The target was the CheY chemotaxis protein, or a CheY-like receiver (REC) domain, from Pseudomonadota.

Target sequence: MASPAKALNGLRILVVEDNFLAAEVIRVVLEDNGYTVVGPVGRVDDGVRLAEAEALDGAVLDVNLNGDRCFPIAETLRGRGVPFMFLTGYDSSSIPAELRDTQRLGKPILEQQLIDAIGDLLAG

Starting binder sequence: PFELDVEGMPPEIMREMMRLFMRLLRRRREAPGGGRRRLREMSDEELYREFMELVRTEYRRAQQ

The two are predicted to dock like this:
């Protein structure tokens, strides 16, 4: 495989999480592990704008964004072929059937679990 | 000086959460200007309380 320009810079990961402290934890973990964070943002409309506009290698989406669901952001990313995963605080069967195969990671987030999950996501 | 205390949480996970908290605290102090105005406005004690509440809430929900 050719060495793409993104291999020379940190891969770009969109982070959407409405709790500012949770968002900061995710950012710190990703940055310390060599990724470039796009965002973080906490609102569905901001997430959709970034998912449409930014060059992205992957995304980490909290399912519940202050009472709204992240699914419009996920649909935008799917349309662009950007892989993504969900963060969940508990098991949720409300995820639409077409998104049920999406990789999920439970909260509270453990650093190695997040980094392993991102690696799996981007390898695929 | 801060101690994480979440009922029922395994000690290994508590240590990982505390390491994350201390890293967050350090990164906030080392990132002048730029990003996280809310974090820079919080005292260390406020940040600790908010982080503890976040971890408690997430862990309890995960156990249900």
């Amino acid at each position: 495989m050719a060495s793409p320009a993104k291999a020379l810079n940190g891969l770009r990961i969109l982070v959407v999480e409405d709790n500012f402290l949770a968002a900061e934890v995710i950012r710190v973990v990703l940055e310390d592990n060599g990724y470039t964070v796009v965002g973080p943002v906490g609102r569905v409309d901001d997430g959709v704008r970034l998912a449409e506009a930014e060059a992205l290698d992957g995304a980490v989406l909290d399912v519940n964004l202050n009472g709204d669901r992240c699914f419009p952001i996920a649909e935008t990313l799917r349309g662009r072929g950007v892989p993504f995963m969900f963060l969940t605080g508990y098991d949720s069967s409300s995820i639409p059937a077409e998104l049920r195969d999406t990789q999920r990671l439970g909260k509270p987030i453990l650093e190695q679990q997040l980094i392993d999950a991102i690696g799996d996501l981007l390898a695929g | 000086p801060f101690e994480l205390d979440v009922e029922g949480m395994p000690p290994e996970i508590m240590r990982e959460m505390m390491r994350l908290f201390m890293r967050l605290l350090r990164r906030r102090r080392e990132a002048p200007g730029g990003g996280r105005r809310r974090l820079r406005e919080m005292s260390d004690e406020e940040l600790y309380r908010e982080f503890m509440e976040l971890v408690r809430t997430e862990y309890r929900r995960a156990q249900q």

All structures and binding outcomes here were predicted by computer, and none was measured.

## Candidate 1

L47→K + F51→Y altered the binder's third helix, where L47 rested on target L21 and F51 on target V25. The result was a predicted loss. Y51 reached both target residues, but K47 only grazed L21. Added polarity probably suited this hydrophobic patch poorly.

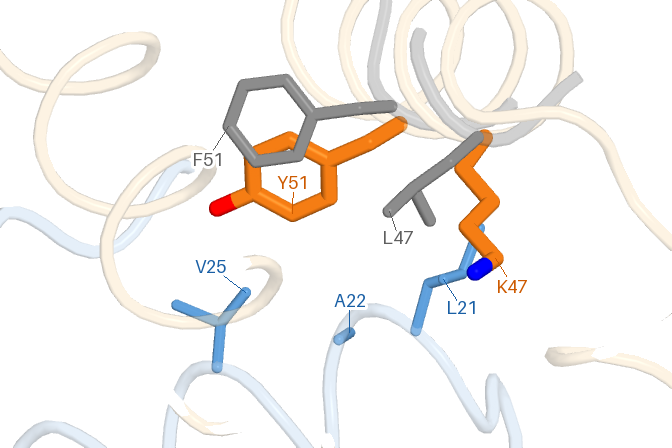
F51→Y and L47→K beside target L21, A22 and V25, with old side chains gray, new ones orange and target residues blue. Throughout, dashed lines are the polar contacts of just the one model drawn; a bond that most other predictions lack is treated as absent in the text.

## Candidate 2

L24→R + R38→P replaced a first-helix leucine lying against target E24 and a second-helix arginine lying against target F20. A large predicted loss followed, with no reliable binding arrangement. Arginine may have been hard to accommodate, or proline may have disrupted its helix.

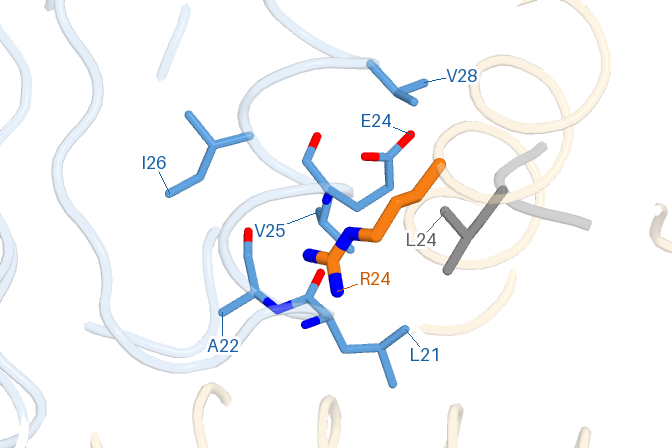
L24→R, overlaid on the earlier pose, near target L21, E24, V25 and V28.

## Candidate 3

Before F51→M + E58→D, F51 touched target V25, while E58, also in the third helix, touched target K107 and P108 and formed a salt bridge with K107. The pair gave a predicted loss. M51 contacted target L21 and V25, and D58 kept its neighbors but lost the bridge, plausibly because aspartate was too short.

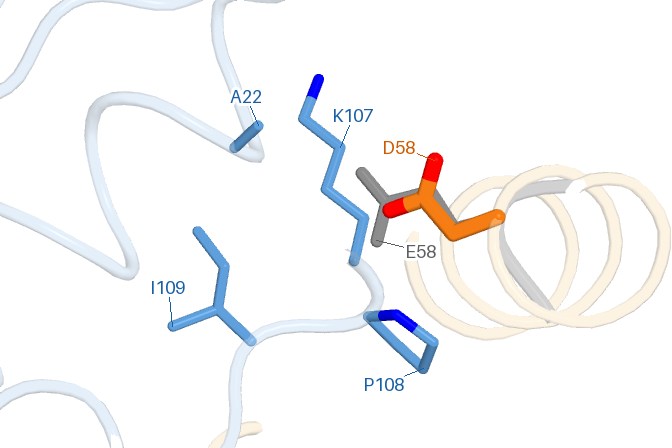
E58→D near target K107 and P108.

## Candidate 4

L24→F + R27→L changed the first helix. L24 had touched target E24, and binder R27 had rested on target V28 while pairing with target E31 and D32. This was a predicted loss. F24 spread across target L21, E24, V25 and V28, and L27 retained only V28. The ring may have crowded the interface, though its effect could not be separated from the missing salt bridges.

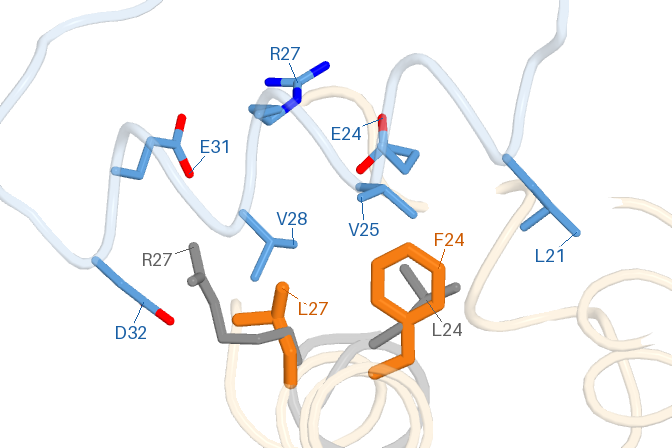
L24→F and R27→L facing target L21, E24, V25, V28, E31 and D32.

## Candidate 5

L24→W + R61→D replaced the leucine against target E24 and a third-helix arginine that brushed target G89 and Y90. The predicted loss was large, and the binder could not be placed with confidence. Every larger residue tried at position 24 had accompanied a loss, suggesting limited room, although each came with another edit.

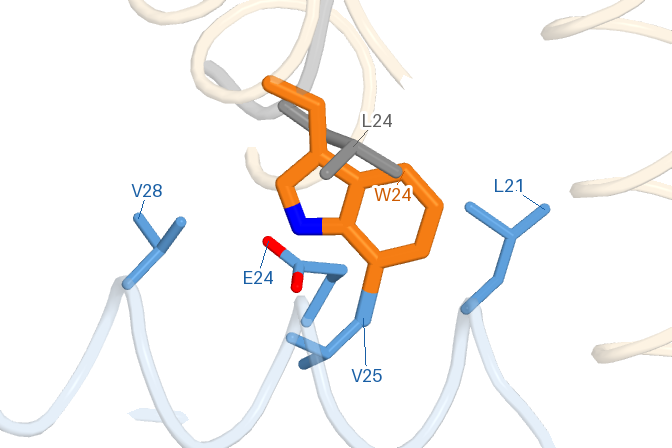
L24→W near target L21, E24, V25 and V28.

## Candidate 6

In R23→Q + L54→K, first-helix R23 had touched target V28 and formed salt bridges with target D32 and E111, while third-helix L54 had covered target L21 and A22. A predicted loss left the starting binder as the working design. Q23 kept V28 and hydrogen-bonded to D32, and K54 held only A22. Placing a charge on that nonpolar surface was a likely cost.

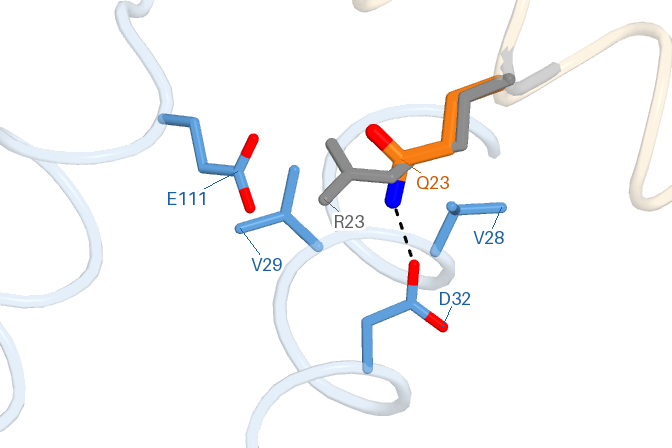
R23→Q near target V28, V29, D32 and E111.

## Candidate 7

F51→W + Y59→W enlarged the third-helix aromatics resting on target V25 and P108, respectively. A predicted gain made this the working design. Both tryptophans kept those partners, while binder M17 reached target P108, binder L20 reached target V25, and binder L54 reached target N19. Broader rings may have seated the helices more snugly.

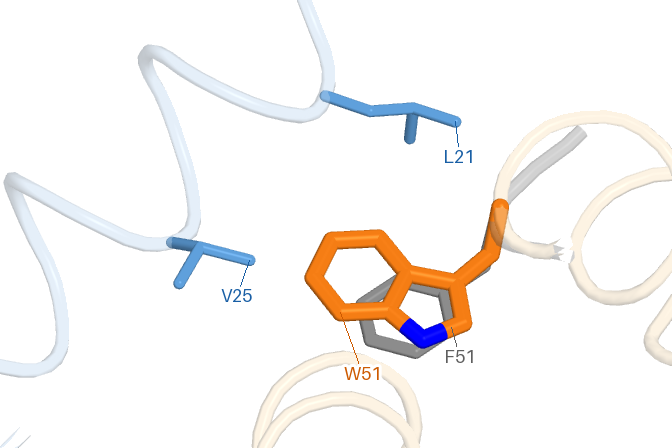
F51→W beside target L21 and V25.

## Candidate 8

L39→Q + E50→R replaced a second-helix leucine on target F20 and E24 and a third-helix glutamate skimming target L21. Predicted binding was essentially unchanged, and neither edit was kept. Q39 had no lasting contact, R50 still skimmed L21, and binder R38 left F20. Binder W51 picked up L21, perhaps compensating.

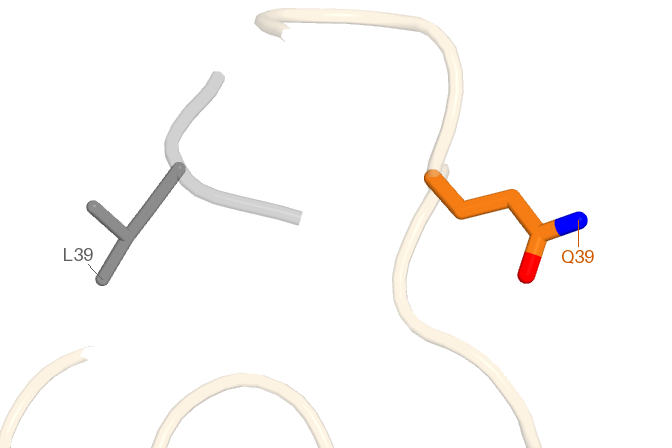
L39→Q, with the old binder overlaid on the new pose and no target residue close enough to draw.

## Candidate 9

A31→E + L54→W changed a loop alanine with no regular partner and the leucine on target N19, L21 and A22. The candidate showed a predicted loss. Binder E31 paired with target R27 but also approached the like-charged target E31. W54 kept N19 and A22 without L21, and binder E58 left target P108. Repulsion or excess bulk could have been responsible.

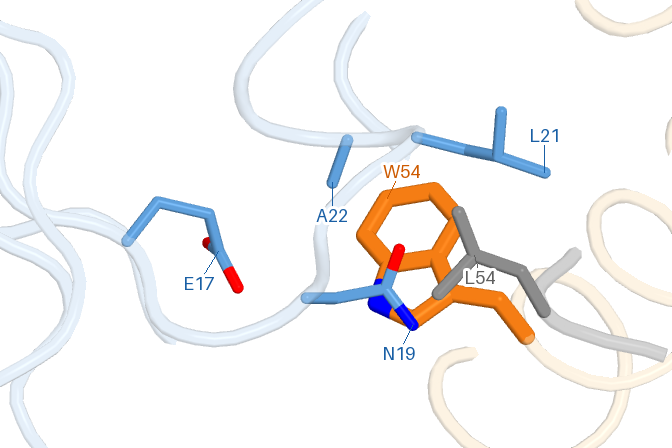
L54→W near target N19, L21 and A22.

## Candidate 10

A31→Q + W51→F changed the same free alanine and reverted the tryptophan on target V25. There was no clear predicted change, so the working design stood. Q31 found no stable partner, and F51 touched target L21 instead. This hinted that W59 had mattered more than W51 in candidate 7.

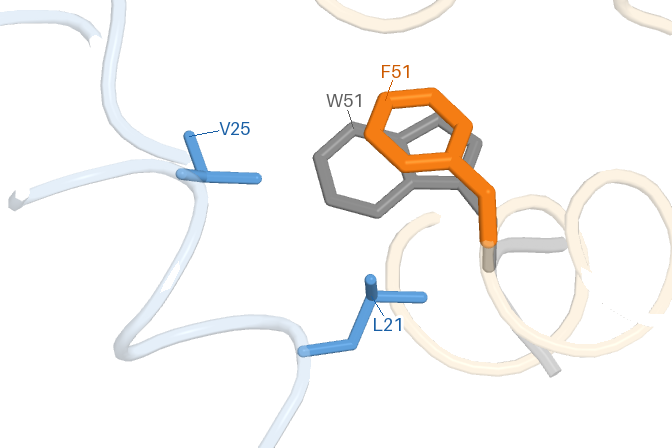
W51→F beside target L21 and V25.

## Candidate 11

G35→V + L39→V replaced a loop glycine without steady contacts and the leucine on target F20 and E24. The pair produced a predicted gain and was carried forward. V39 kept both partners, and V35 lightly touched target E24 and R27. Backbone hydrogen bonds appeared from binder G34 to target R27 and from binder R36 to target E24. Valine, less flexible than glycine, may have steadied the loop.

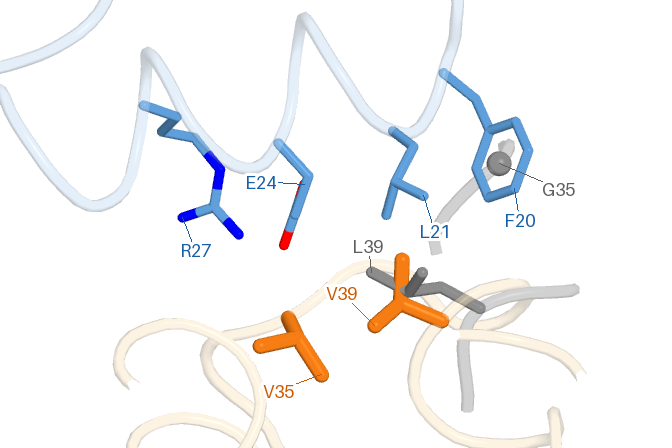
L39→V and G35→V near target F20, L21, E24 and R27.

## Candidate 12

M9→L + A62→Y altered a loop methionine grazing target P108 and a third-helix alanine grazing target K107. The outcome was a predicted loss. L9 had no persistent contact, Y62 still only grazed K107, and binder W59 came off P108. Disturbed packing around that proline was a possible cause.

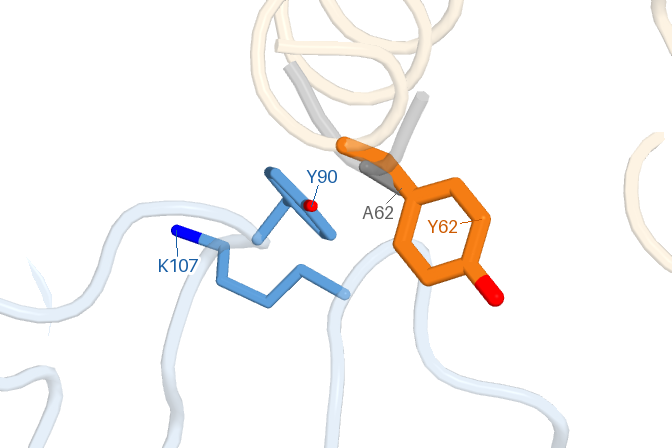
A62→Y near target Y90 and K107.

## Candidate 13

R26→Y + R27→I removed neighboring first-helix arginines. R26 had no steady partner, while binder R27 touched target V28, paired with target E31 and D32, and lay near the like-charged target R27. Predicted binding held level, and the edits were dropped. Y26 stayed free and I27 kept only V28. The salt bridges seemed dispensable, perhaps because a repulsion left with them.

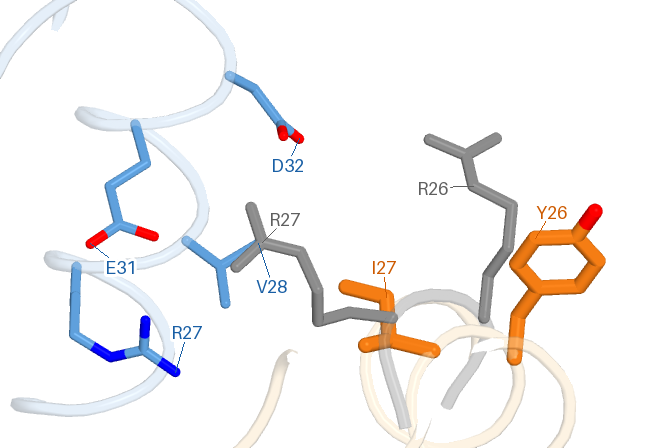
R27→I and R26→Y near target R27, V28, E31 and D32.

## Candidate 14

M17→A + E50→R replaced a first-helix methionine on target P108 and L110 and the glutamate brushing target F20 and L21. Neither a predicted gain nor a loss emerged, and the working design remained. A17 lost hold of the target, but R50 settled on L21 and binder V55 on P108, possibly offsetting this.

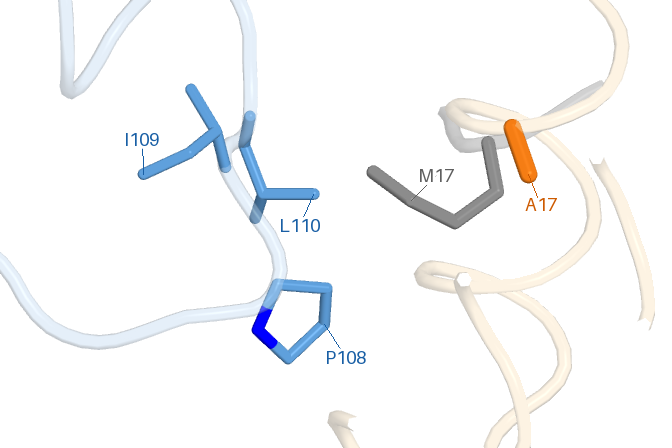
M17→A near target P108, I109 and L110.

## Candidate 15

G34→D + W59→L changed the loop glycine whose backbone bonded to target R27 and the tryptophan on target P108. A predicted loss resulted. Both contacts survived, so they did not explain it. Leucine may have covered the proline less well, or the loop may have needed glycine's backbone freedom.

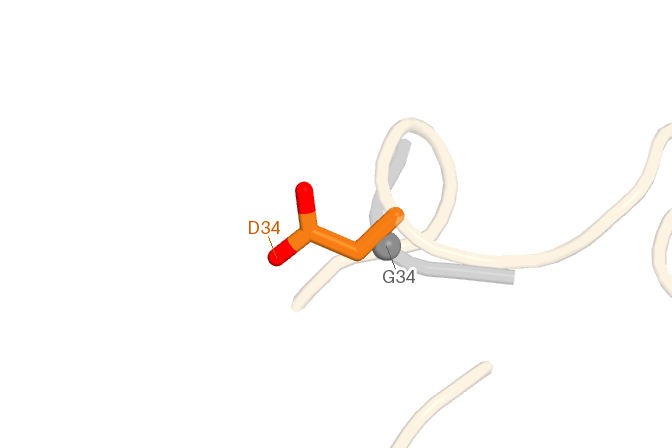
G34→D, with no target residue close enough to draw.

## Candidate 16

R38→E + Q64→E replaced the arginine on target F20 and the terminal glutamine skimming target Y90. The prediction stayed about the same, and neither edit was adopted. E38 still lay on F20, joined by binder R36, while E64 had no stable contact. Position 38 probably packed through its side-chain carbons, whatever its charge.

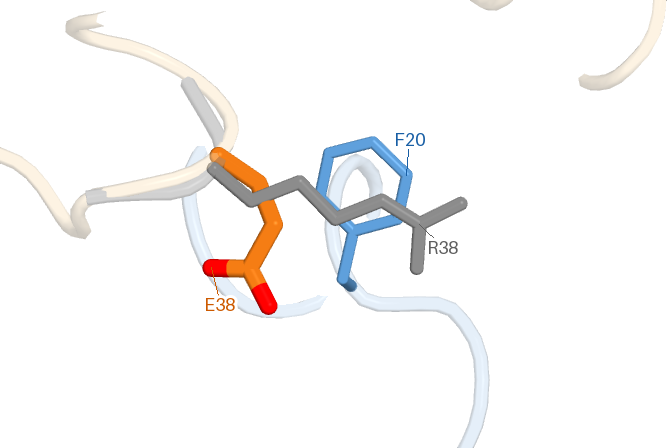
R38→E beside target F20.

## Candidate 17

R23→M + R36→V replaced the arginine that touched target V28 and paired with target D32 and E111, and a loop arginine held against target E24 by packing and a backbone hydrogen bond. This brought a predicted gain and became the working design. M23 covered target V28 and V29, and V36 preserved both interactions with E24. Binder R19 took over the bridge to E111, and binder Q64 settled on target Y90. Methionine plausibly suited the valines better than arginine or glutamine, though neither edit was tested alone.

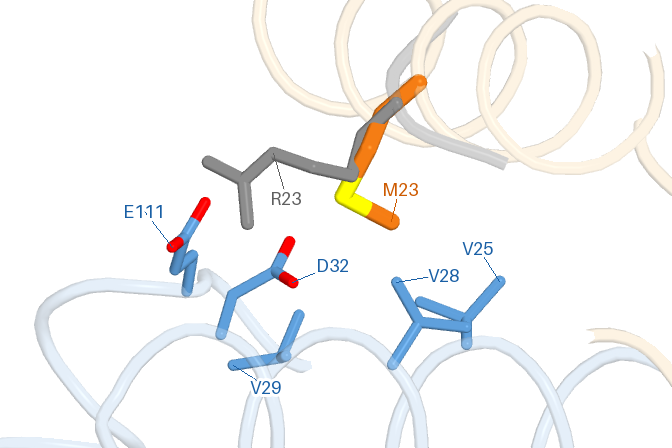
R23→M near target V25, V28, V29, D32 and E111.

## What the target wants

The best design was candidate 17, carrying R23→M + G35→V + R36→V + L39→V + F51→W + Y59→W. It showed a large predicted gain over the start, with a confidently modelled interface.

Final binder sequence: PFELDVEGMPPEIMREMMRLFMMLLRRRREAPGGVVRRVREMSDEELYREWMELVRTEWRRAQQ

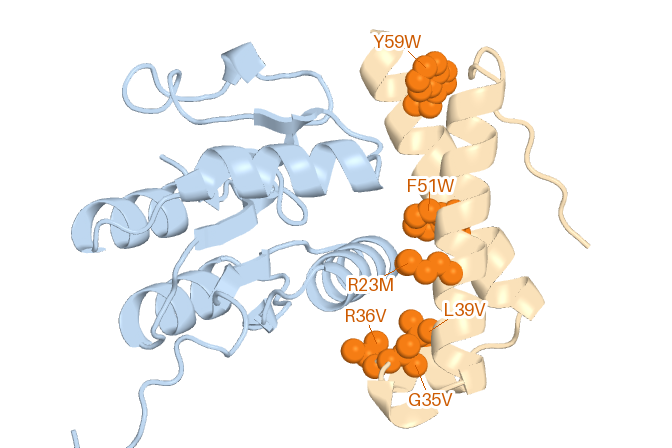
The final complex, with the target pale blue, the binder pale orange and side chains that differ from the start as orange spheres.

The predictions favored nonpolar cover along the target helix spanning F20 to V29: binder V39 and M42 on F20, an aromatic at 51 on L21 and V25, leucine at 54 on A22, and methionine at 23 on V28 and V29. At the target's K107 to L110 loop, they favored binder W59 on P108 and glutamate at 58, long enough to pair with K107. They also favored a binder loop with G34, V35 and V36, whose backbone bonded to target E24 and R27.

Charge appeared negotiable at binder positions 27, 38 and 50. Judging from paired edits, the predictions argued against larger residues at 24 or 54, lysine at 47 or 54, shorter side chains at 58 or 59, and proline at 38.